The hard part of this site is that it is neither purely greasy nor purely charged. Oily side chains lie among arginines, lysines and acids, so a binder has to bury hydrophobic surface and still answer each charge.

The target is bacterial shikimate kinase, an enzyme of the pathway that makes aromatic amino acids. The binder is a 65-residue, three-helix minibinder. Every structure here, and every effect on binding, is a structure prediction model's presumably reasonable guess, not a measurement.

Target sequence: MKSNIVLIGFMGVGKGRTARALAEKTGMFAVDCDDLIESFSNMKVREIFSEFGEPRFRELEQQVAVWLQKQVRNTIISTGGGFFNVPNIRKIGKVVYLHADFNQILETIYAHPNAKKKIKKRPLLNDLAKARTLHESRLPLYRNVADIEIQVGGKTVEQISNAIIKKARLK

Starting binder sequence: MSETARAEMLFLEEALARLSEKPGVDPDIVRELEEEAEEIKEAGGPGSEDAAQRLFDRVMDILFQ

This is the structural model for those sequences.
């Protein structure tokens, strides 16, 4: 048994915050895949893309994925946007999909009084529709690789962490 | 810039606006994050989606501290 927890999900669901809260509650270390890529390459993610292109970045992702599978145990792993596509993701550990509905993600971003005024001024309705379509297109991809799905909308990081601990049977 | 990158930039720009209004955040940090967001937007090519998502998650982490 790998004992690793792999957090995936759409932007804004709190993968990093959840990983840190899990680490605190369980005593497990937490690492982020994009941090590992940057540390290994001594380059920022955007620099890797601009200087070497997407194939190089995906190659580095796969190298991290293989290393995690072979060498890492009892660790909480947060992931970047494309990491769920690595072919060995389920061999790394238990894949936990953090799910929020699109409107719940909007509520997180725009729940500030000034943010509501800025929504009326800033976002075009077409841009919001495109963001919703992106979210909808990602849903089956995340579900295809997930071992566990956690509903995160409207929940605190403590509630989410407790749900993960229960469903993944940690400690 | 792809439609996906534009959608992600929407969320990033809103998160940065909210961050710039949060009390107690170092203005130099906000400026550095805003500069990085502009670089991602101007690049617009391959990888801008991944970079935008990564920056957005960092901004949201600071917001929720």
């Amino acid at each position: 048994m790998k004992s690793n927890i792999v957090l995936i999900g759409f932007m804004g669901v709190g993968k990093g915050r959840t990983a840190r809260a899990l680490a605190e509650k369980t005593g497990m270390f937490a690492v982020d895949c994009d941090d590992l890529i940057e540390s290994f390459s001594n380059m920022k993610v955007r620099e890797i893309f601009s200087e070497f292109g997407e194939p190089r970045f995906r190659e580095l992702e796969q190298q991290v994925a293989v290393w995690l599978q072979k060498q890492v145990r009892n660790t909480i792993i947060s992931t970047g946007g494309g990491f769920f596509n690595v072919p060995n993701i389920r061999k790394i550990g238990k894949v936990v999909y953090l799910h929020a509905d699109f409107n719940q993600i909007l509520e997180t971003i725009y729940a500030h009084p000034n943010a509501k005024k800025k929504i009326k001024k800033r976002p075009l309705l077409n841009d919001l529709a495109k963001a919703r379509t992106l979210h909808e297109s990602r849903l089956p991809l995340y579900r295809n690789v997930a071992d566990i799905e956690i509903q995160v909308g409207g929940k605190t990081v403590e509630q989410i962490s407790n749900a993960i601990i229960k469903k993944a049977r940690l400690k | 810039m792809s439609e996906t990158a534009r959608a992600e930039m929407l969320f990033l720009e809103e998160a940065l606006a909210r961050l710039s209004e949060k009390p107690g955040v170092d203005p130099d940090i906000v400026r550095e994050l805003e500069e990085e967001a502009e670089e991602i937007k101007e690049a617009g090519g391959p990888g801008s989606e991944d970079a935008a998502q990564r920056l957005f998650d960092r901004v949201m982490d600071i917001l929720f501290q």

Each round tests one or more mutations against the incumbent, the best design so far.

## Round 1: Glu39Lys + Phe56Gln

Q: The incumbent is the starting design. Glu39 lies in the binder's helix 2 and Phe56 in helix 3. What happens when they become lysine and glutamine together?

A: Computed binding goes down, and the starting design stays. Before, Glu39 forms a salt bridge with target Arg46, while Phe56 packs against target Met11, Gly12 and Ile109. Afterwards the model cannot settle on a reliable arrangement, so there are no new contacts to read. A positive lysine facing Arg46 and a polar glutamine among oily residues could each hurt, but the pair cannot say which does.

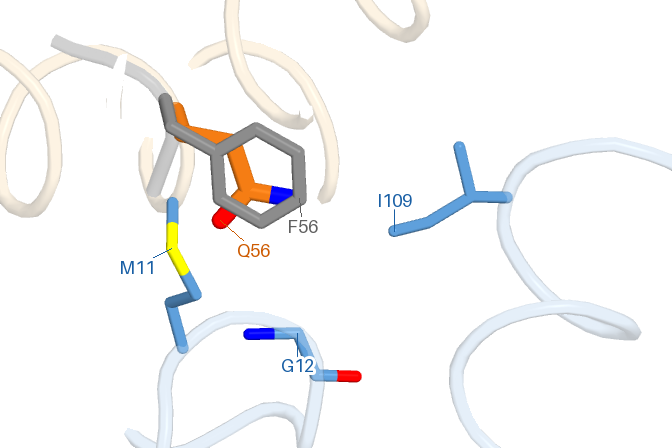
Close-up of Phe56Gln near target Met11, Gly12 and Ile109, with the old side chain gray, the new one orange and the target's residues blue. Here and below, any dashes link polar atoms that lie close in one sampled model; the text follows the consensus of the predictions, so the two can differ.

## Round 2: Ala7Ile

Q: Ala7 sits in the binder's helix 1. What does a larger, branched isoleucine do there?

A: The modelled interaction gets stronger, and Ala7Ile joins the incumbent. Alanine touches only target Ala131; isoleucine reaches Asp127, Lys130, Ala131 and Leu134. Around it, binder Glu3, Arg6 and Glu8 gain salt bridges with target Lys130, Asp127 and Arg138, though Leu10 and Phe11 each lose a packing contact. The likely reason is size: the longer side chain covers more of the target.

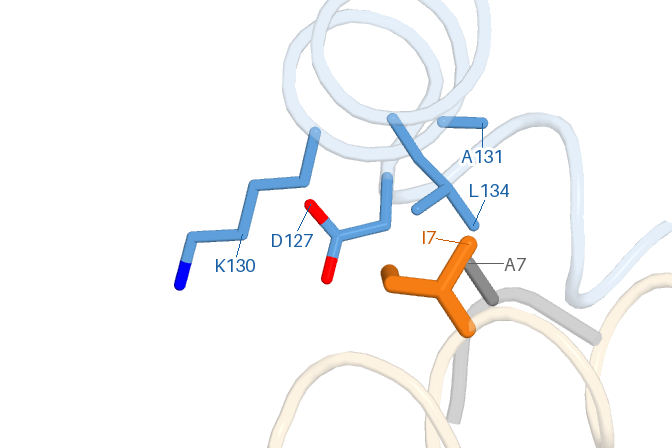
Close-up of Ala7Ile near target Asp127, Lys130, Ala131 and Leu134.

## Round 3: Phe56Leu

Q: Leucine is hydrophobic like phenylalanine, but smaller and not aromatic. Can it stand in at position 56?

A: The mutant scores below the incumbent, which keeps Phe56. The phenylalanine packs on target Met11, Gly12 and Ile109, whereas the leucine keeps only Met11. Binder Glu14 also loses its packing on target Arg122. Being oily is apparently not enough here; the smaller side chain seems to leave part of the surface uncovered.

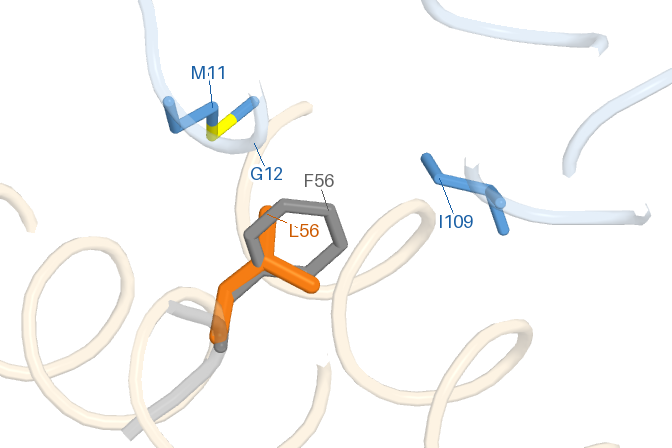
Close-up of Phe56Leu near target Met11, Gly12 and Ile109.

## Round 4: Glu3Gln

Q: Glu3 is near the start of the binder's helix 1. Glutamine has almost the same size but no charge. Does the charge matter?

A: Computed binding goes down, so Glu3 stays. The glutamate packs on target Lys130 and forms a salt bridge with it; the glutamine makes only slight contact. The salt bridge between binder Arg6 and target Asp127 disappears as well. Since the two side chains are so alike in size, the lost negative charge is the probable cause.

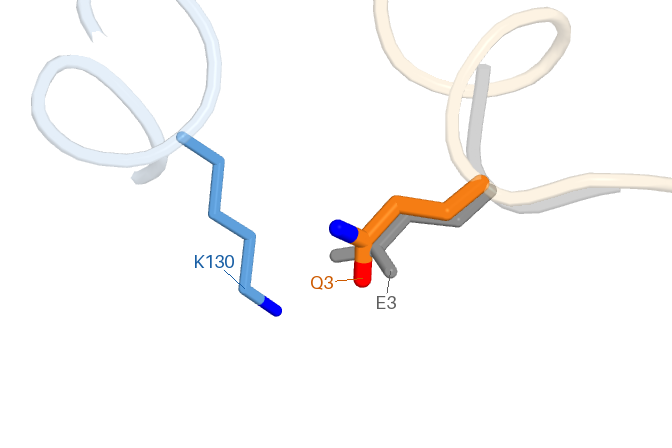
Close-up of Glu3Gln near target Lys130.

## Round 5: Asp50Tyr

Q: Asp50 lies in the binder's helix 3. What if this small acid becomes a large aromatic residue?

A: The modelled interaction gets stronger, and Asp50Tyr is carried forward beside Ala7Ile. Aspartate packs on target Phe49 and pairs with Arg58, but also sits close to Glu61, another negative charge on the target. Tyrosine gives up that pairing and packs on Val45, Phe49, Phe57 and Gly81. Binder Arg54 loses its salt bridge with target Asp32, a cost that the broad aromatic contact presumably outweighs.

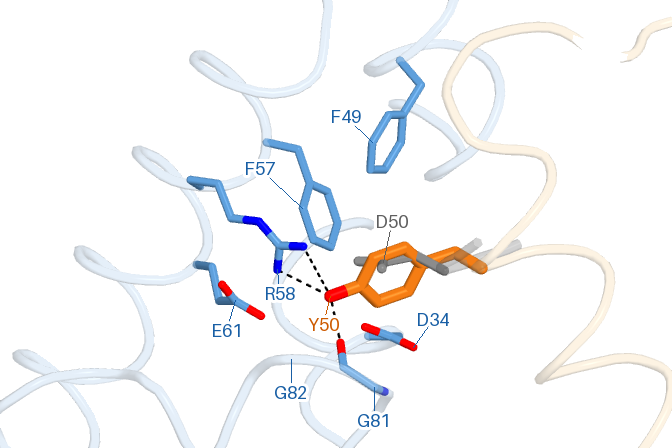
Close-up of Asp50Tyr near target Asp34, Phe49, Phe57, Arg58, Glu61 and Gly81.

## Round 6: Met60Glu + Phe64Asn

Q: Met60 and Phe64 are both in the binder's helix 3. What follows from making both polar?

A: This pair scores below the incumbent and is dropped. Met60 packs on target Gly12, Thr108 and Ile109; Glu60 exchanges all of that for a salt bridge with Arg17. Residue 64 packs on Arg17 both before and after. Contacts in helix 1 also shift, including the loss of the salt bridge between binder Glu8 and target Arg138. Lost hydrophobic cover at position 60 is a plausible reason, but the two mutations are not separated.

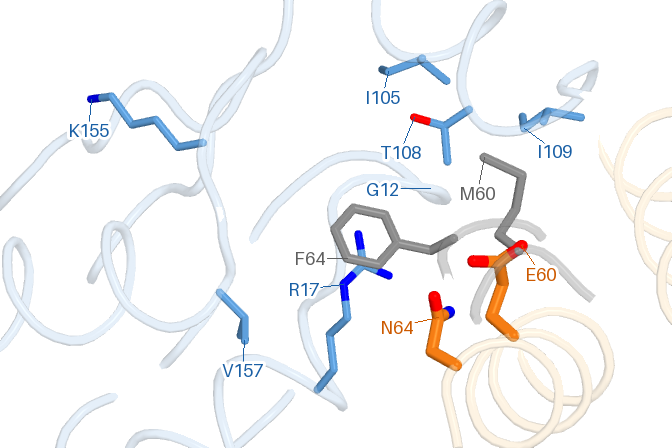
Close-up of Met60Glu + Phe64Asn near target Gly12, Arg17, Thr108 and Ile109.

## Round 7: Asp61Glu

Q: Asp61, in the binder's helix 3, becomes glutamate: same charge, slightly longer reach. Does the extra length help?

A: Computed binding stays about level, so the incumbent keeps Asp61. Both side chains pack on target Arg17 and form salt bridges with Arg17 and Arg20. Glutamate adds a hydrogen bond to the backbone of Arg17, while binder Leu10 and Gln53 lose packing on target Asp127 and Met11. The preserved negative charge probably explains the small effect.

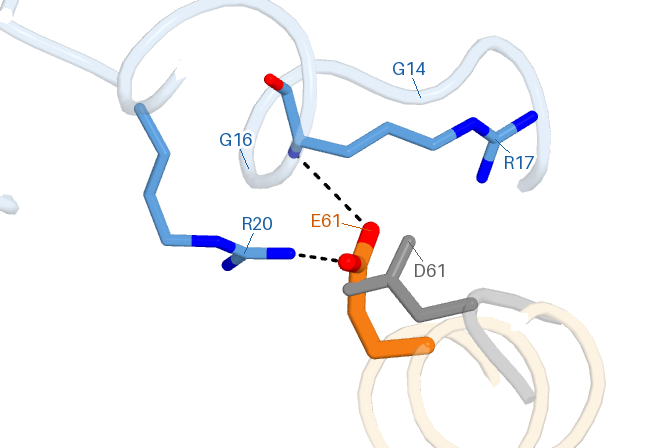
Close-up of Asp61Glu near target Arg17 and Arg20.

## Round 8: Glu14Ser

Q: Glu14 sits in the binder's helix 1. What happens if it shrinks to serine, still polar but uncharged?

A: The score barely moves, and the incumbent stays. Glutamate hydrogen-bonds to target Tyr110 and to the backbone of Leu124, forms a salt bridge with Arg122, and packs on all three residues. Serine keeps the Tyr110 hydrogen bond and packs on Tyr110 and Ile119. Remaining polar may be what lets it hold level despite losing so much else.

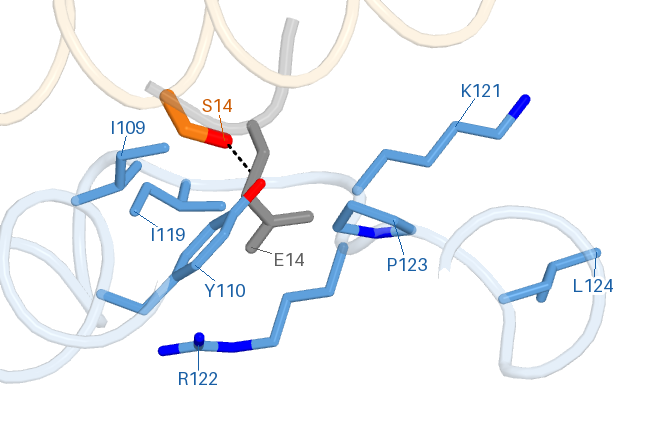
Close-up of Glu14Ser near target Tyr110, Ile119, Arg122 and Leu124.

## Round 9: Glu39Tyr

Q: Back in the binder's helix 2, Glu39 becomes tyrosine. Can an aromatic ring serve beside an arginine?

A: The modelled interaction is roughly unchanged, so Glu39 remains. In this incumbent, Glu39 hardly meets target Arg46, while tyrosine packs on it. Binder Glu36 also picks up a salt bridge with Arg46. An uncharged aromatic does not repel the arginine, which may be why the swap is tolerated.

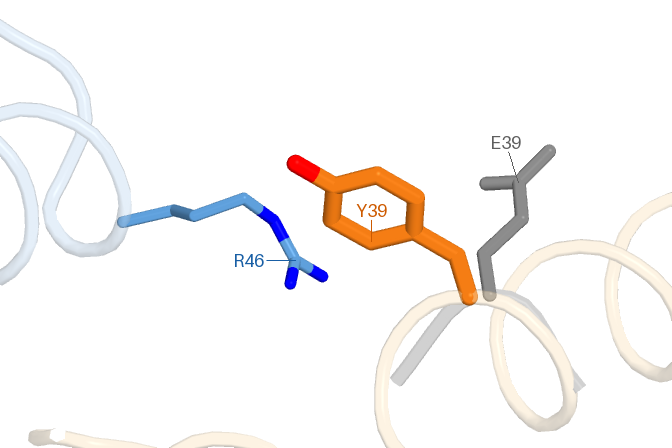
Close-up of Glu39Tyr near target Arg46.

## Round 10: Ala51Leu + Phe64Asn

Q: Two positions in the binder's helix 3 change: Ala51 grows to leucine, and Phe64 becomes asparagine. How does the pair fare?

A: Computed binding goes up, and both mutations enter the incumbent. Leu51 packs on target Arg46, as Ala51 does. Asn64 only grazes Arg17 and Thr108, where Phe64 packs on Arg17. Nearby, binder Arg54 gains packing on target Val45 but loses its salt bridge with Asp35, and Leu63 gains packing on Ile109. These contacts do not clearly explain the gain, and it belongs to the pair.

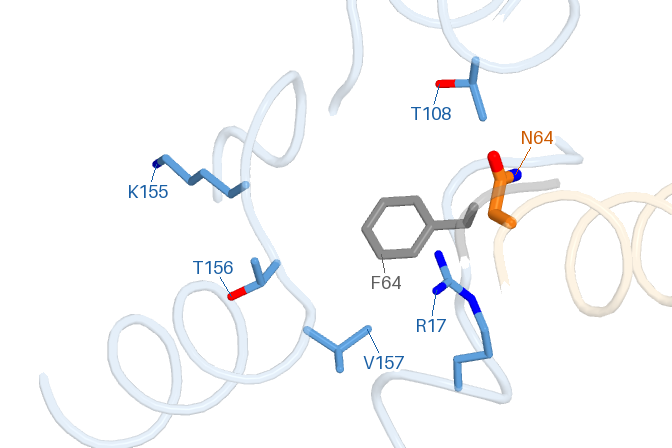
Close-up of Phe64Asn near target Arg17 and Thr108.

## Round 11: Asn64Leu

Q: With Leu51 in place, does position 64 benefit from a hydrophobic side chain again?

A: Little changes in the score, and the incumbent keeps Asn64. Leucine packs on target Arg17 and Thr108, which asparagine scarcely reaches. In exchange, binder Glu8 loses packing on target Leu134, and Leu63 loses Ile109. The local gain may simply be offset by those losses.

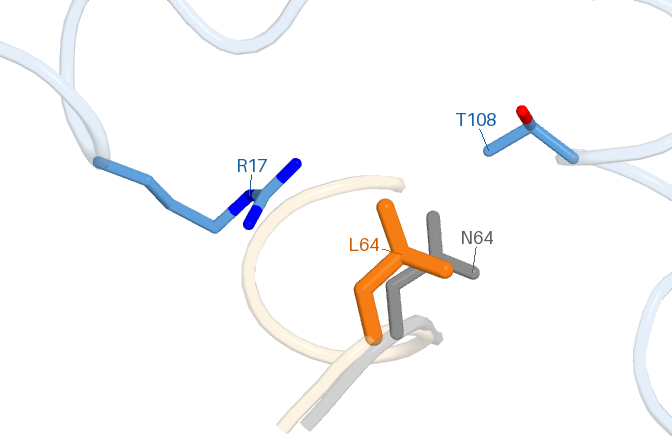
Close-up of Asn64Leu near target Arg17 and Thr108.

## Round 12: Glu14Pro

Q: Glu14 is tested again, this time as proline, which is uncharged and rigid. What does the model expect?

A: Computed binding goes down sharply, and Glu14 stays. Glutamate's hydrogen bond to target Tyr110 and salt bridge with Arg122 both vanish. Proline packs on Ile109, Tyr110 and Ile119 instead, while binder Ile7, Glu8 and Leu10 all lose packing. The likeliest reason is that proline fits poorly within a helix.

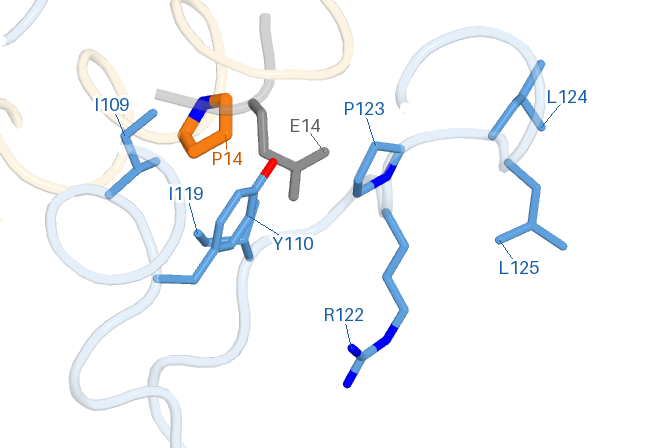
Close-up of Glu14Pro near target Ile109, Tyr110, Ile119 and Arg122.

## Round 13: Glu3Val + Glu39Arg

Q: Two binder glutamates change at once, Glu3 to valine in helix 1 and Glu39 to arginine in helix 2. Does the interface cope?

A: The modelled interaction gets weaker, and neither mutation is kept. Val3 still packs on target Lys130 but cannot form Glu3's salt bridge. Arg39 replaces a salt bridge with target Arg46 by a nearby like charge. Binder Glu8 also loses its salt bridge with Arg138. Unfavorable charge changes at both sites fit the drop, though their shares are unknown.

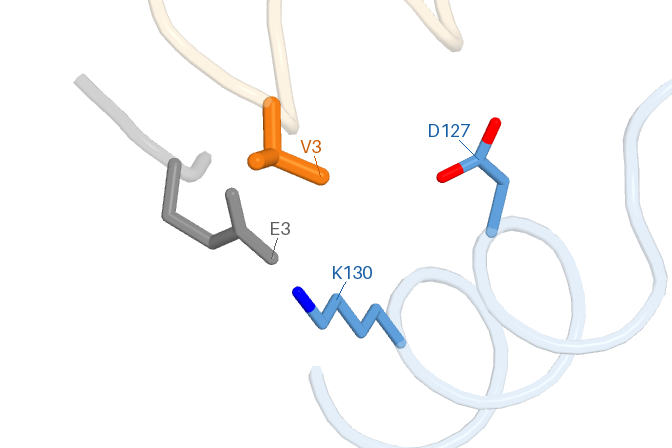
Close-up of Glu3Val near target Asp127 and Lys130.

## Round 14: Ile7Ala

Q: What if position 7 goes back to alanine in the present incumbent?

A: The reversal scores below the incumbent, so Ile7 stays. Isoleucine packs on target Asp127, Lys130, Ala131 and Leu134; alanine touches Pro123 and Asp127. The whole binder shifts in the model, and Glu3 loses its salt bridge with Lys130. As before, the smaller side chain probably covers too little of the target.

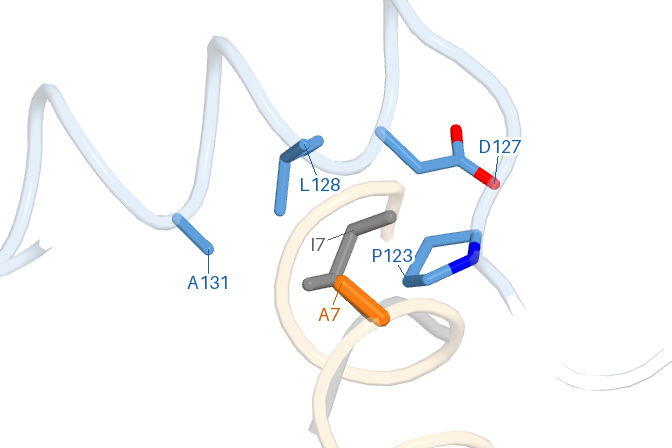
Close-up of Ile7Ala near target Pro123, Asp127, Leu128 and Ala131, with the old binder laid onto the new pose.

## Round 15: Tyr50Lys

Q: Tyr50, in the binder's helix 3, becomes lysine: long and positive, but not aromatic. Is the ring essential?

A: Computed binding is about the same, and the incumbent keeps Tyr50. Tyrosine hydrogen-bonds to target Asp34 and packs on Asp34, Val45, Phe49, Phe57, Gly80 and Gly81. Lysine still packs on Asp34, Phe49 and Phe57, forms a salt bridge with Asp34 and hydrogen-bonds to the backbone of Gly81. Its attraction to the acid plausibly makes up for the missing ring.

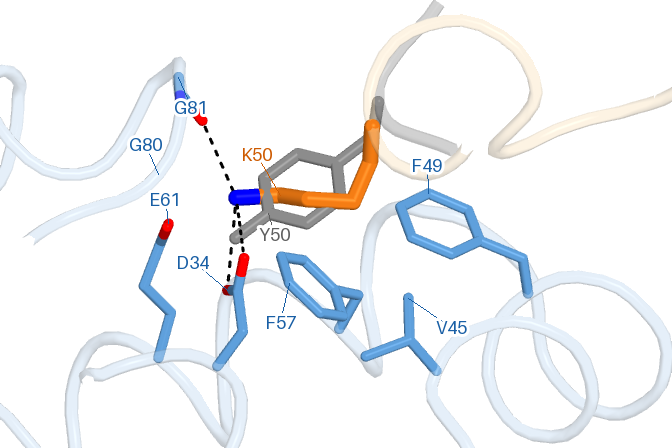
Close-up of Tyr50Lys near target Asp34, Phe49, Phe57 and Gly81.

## Round 16: Glu14Ile

Q: Isoleucine is oily and, unlike proline, comfortable in a helix. Does it suit position 14?

A: It scores below the incumbent, and Glu14 remains. Isoleucine packs on target Ile109, Tyr110 and Pro123 but has neither the hydrogen bond to Tyr110 nor the salt bridge with Arg122. Binder Glu8 also loses its contacts with target Leu134 and Arg138. Lost polarity is the probable reason.

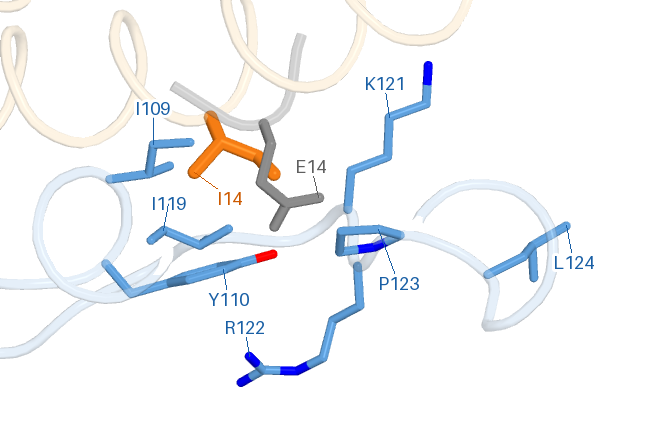
Close-up of Glu14Ile near target Ile109, Tyr110, Arg122 and Pro123.

## Round 17: Glu3Ala + Arg18Met

Q: Both residues are in the binder's helix 1, and both lose their charge. What is the combined effect?

A: Computed binding goes down, and the incumbent stands. Ala3 has no lasting contact with the target, so the salt bridge with Lys130 is gone. Arg18 packs on target Ile109 and Tyr110 near the like-charged Arg122; Met18 keeps that packing and adds Asn114. The loss at position 3 is the likelier cause, given the earlier drop with Glu3Gln alone, but Met18's share is not isolated.

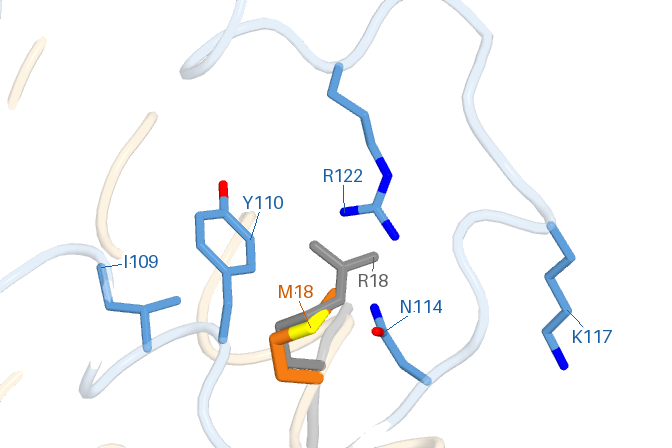
Close-up of Arg18Met near target Ile109, Tyr110, Asn114 and Arg122.

## Round 18: Phe56Gln

Q: Glutamine at position 56 has appeared only alongside Glu39Lys. What does it do alone, in the present incumbent?

A: The modelled interaction gets far weaker, and Phe56 stays. Glutamine packs on target Met11 but loses Gly12 and Ile109. Binder Glu8 and Gln53 also lose their packing on Met11, although Met60 gains Gly12. A polar side chain is probably a poor replacement for an aromatic one on this oily patch.

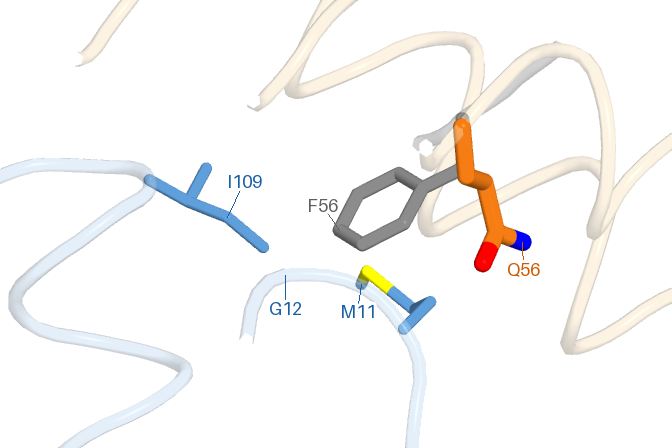
Close-up of Phe56Gln near target Met11, Gly12 and Ile109.

## Round 19: Glu13Asp + Asp61Ser

Q: Glu13, in the binder's helix 1, shortens to aspartate, and Asp61, in helix 3, becomes uncharged serine. Does the pair matter?

A: The score is close to the incumbent's, which is left unchanged. Asp13 packs on target Pro123, where Glu13 has no steady contact. Ser61 just brushes Arg20, losing the salt bridges with Arg17 and Arg20. Why so large a local loss costs so little is not clear from the contacts; the new one at position 13 might compensate.

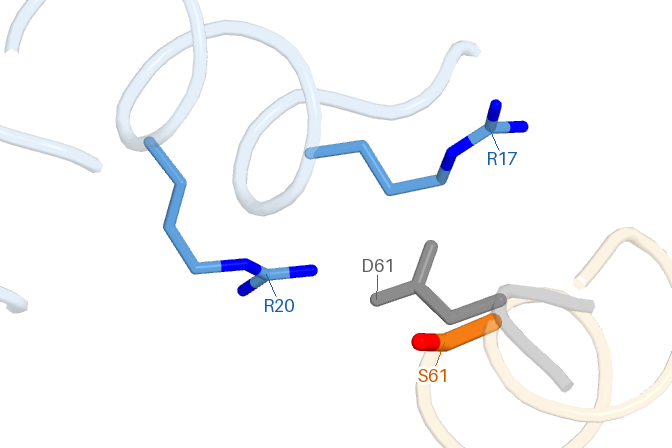
Close-up of Asp61Ser near target Arg17 and Arg20.

## What this target wants from a binder

The best design overall carries Ala7Ile, Asp50Tyr, Ala51Leu and Phe64Asn, and its computed binding is far above the starting design's.

Final binder sequence: MSETARIEMLFLEEALARLSEKPGVDPDIVRELEEEAEEIKEAGGPGSEYLAQRLFDRVMDILNQ

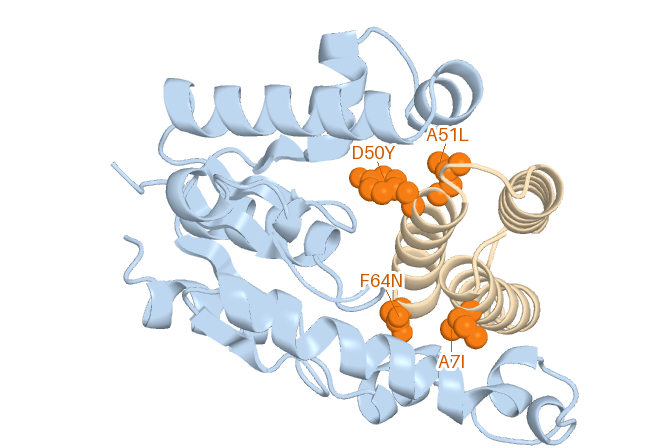
The whole final complex, with the target pale blue, the binder pale orange and the side chains that differ from the start shown as orange spheres.

The predictions favor a binder that is oily at a few exact places and charged around them. Position 56 wants phenylalanine against Met11, Gly12 and Ile109: leucine is weaker there and glutamine much weaker. Position 7 wants a bulky aliphatic side chain, since isoleucine beats alanine in both directions.

Position 3 wants a negative charge for Lys130. Glutamine alone weakens the prediction, and valine and alanine appear only in weaker pairs. Position 14 wants a polar side chain near Tyr110: serine holds level, isoleucine does worse, and proline is the one to avoid most.

Position 50 accepts tyrosine or lysine, both of which reach Asp34 and the neighboring phenylalanines, and both look preferable to the original aspartate.

Other positions are looser or less certain. Position 61 tolerates glutamate, and also serine when paired with Asp13. Position 64 accepts asparagine or leucine, which hints that Leu51 contributes to the gain they shared, without proving it. Position 39 tolerates tyrosine, but a positive charge facing Arg46 appears only in weaker pairs. Replacing Met60 with glutamate looks risky for the same reason: it was tried only once, in a pair that lost ground.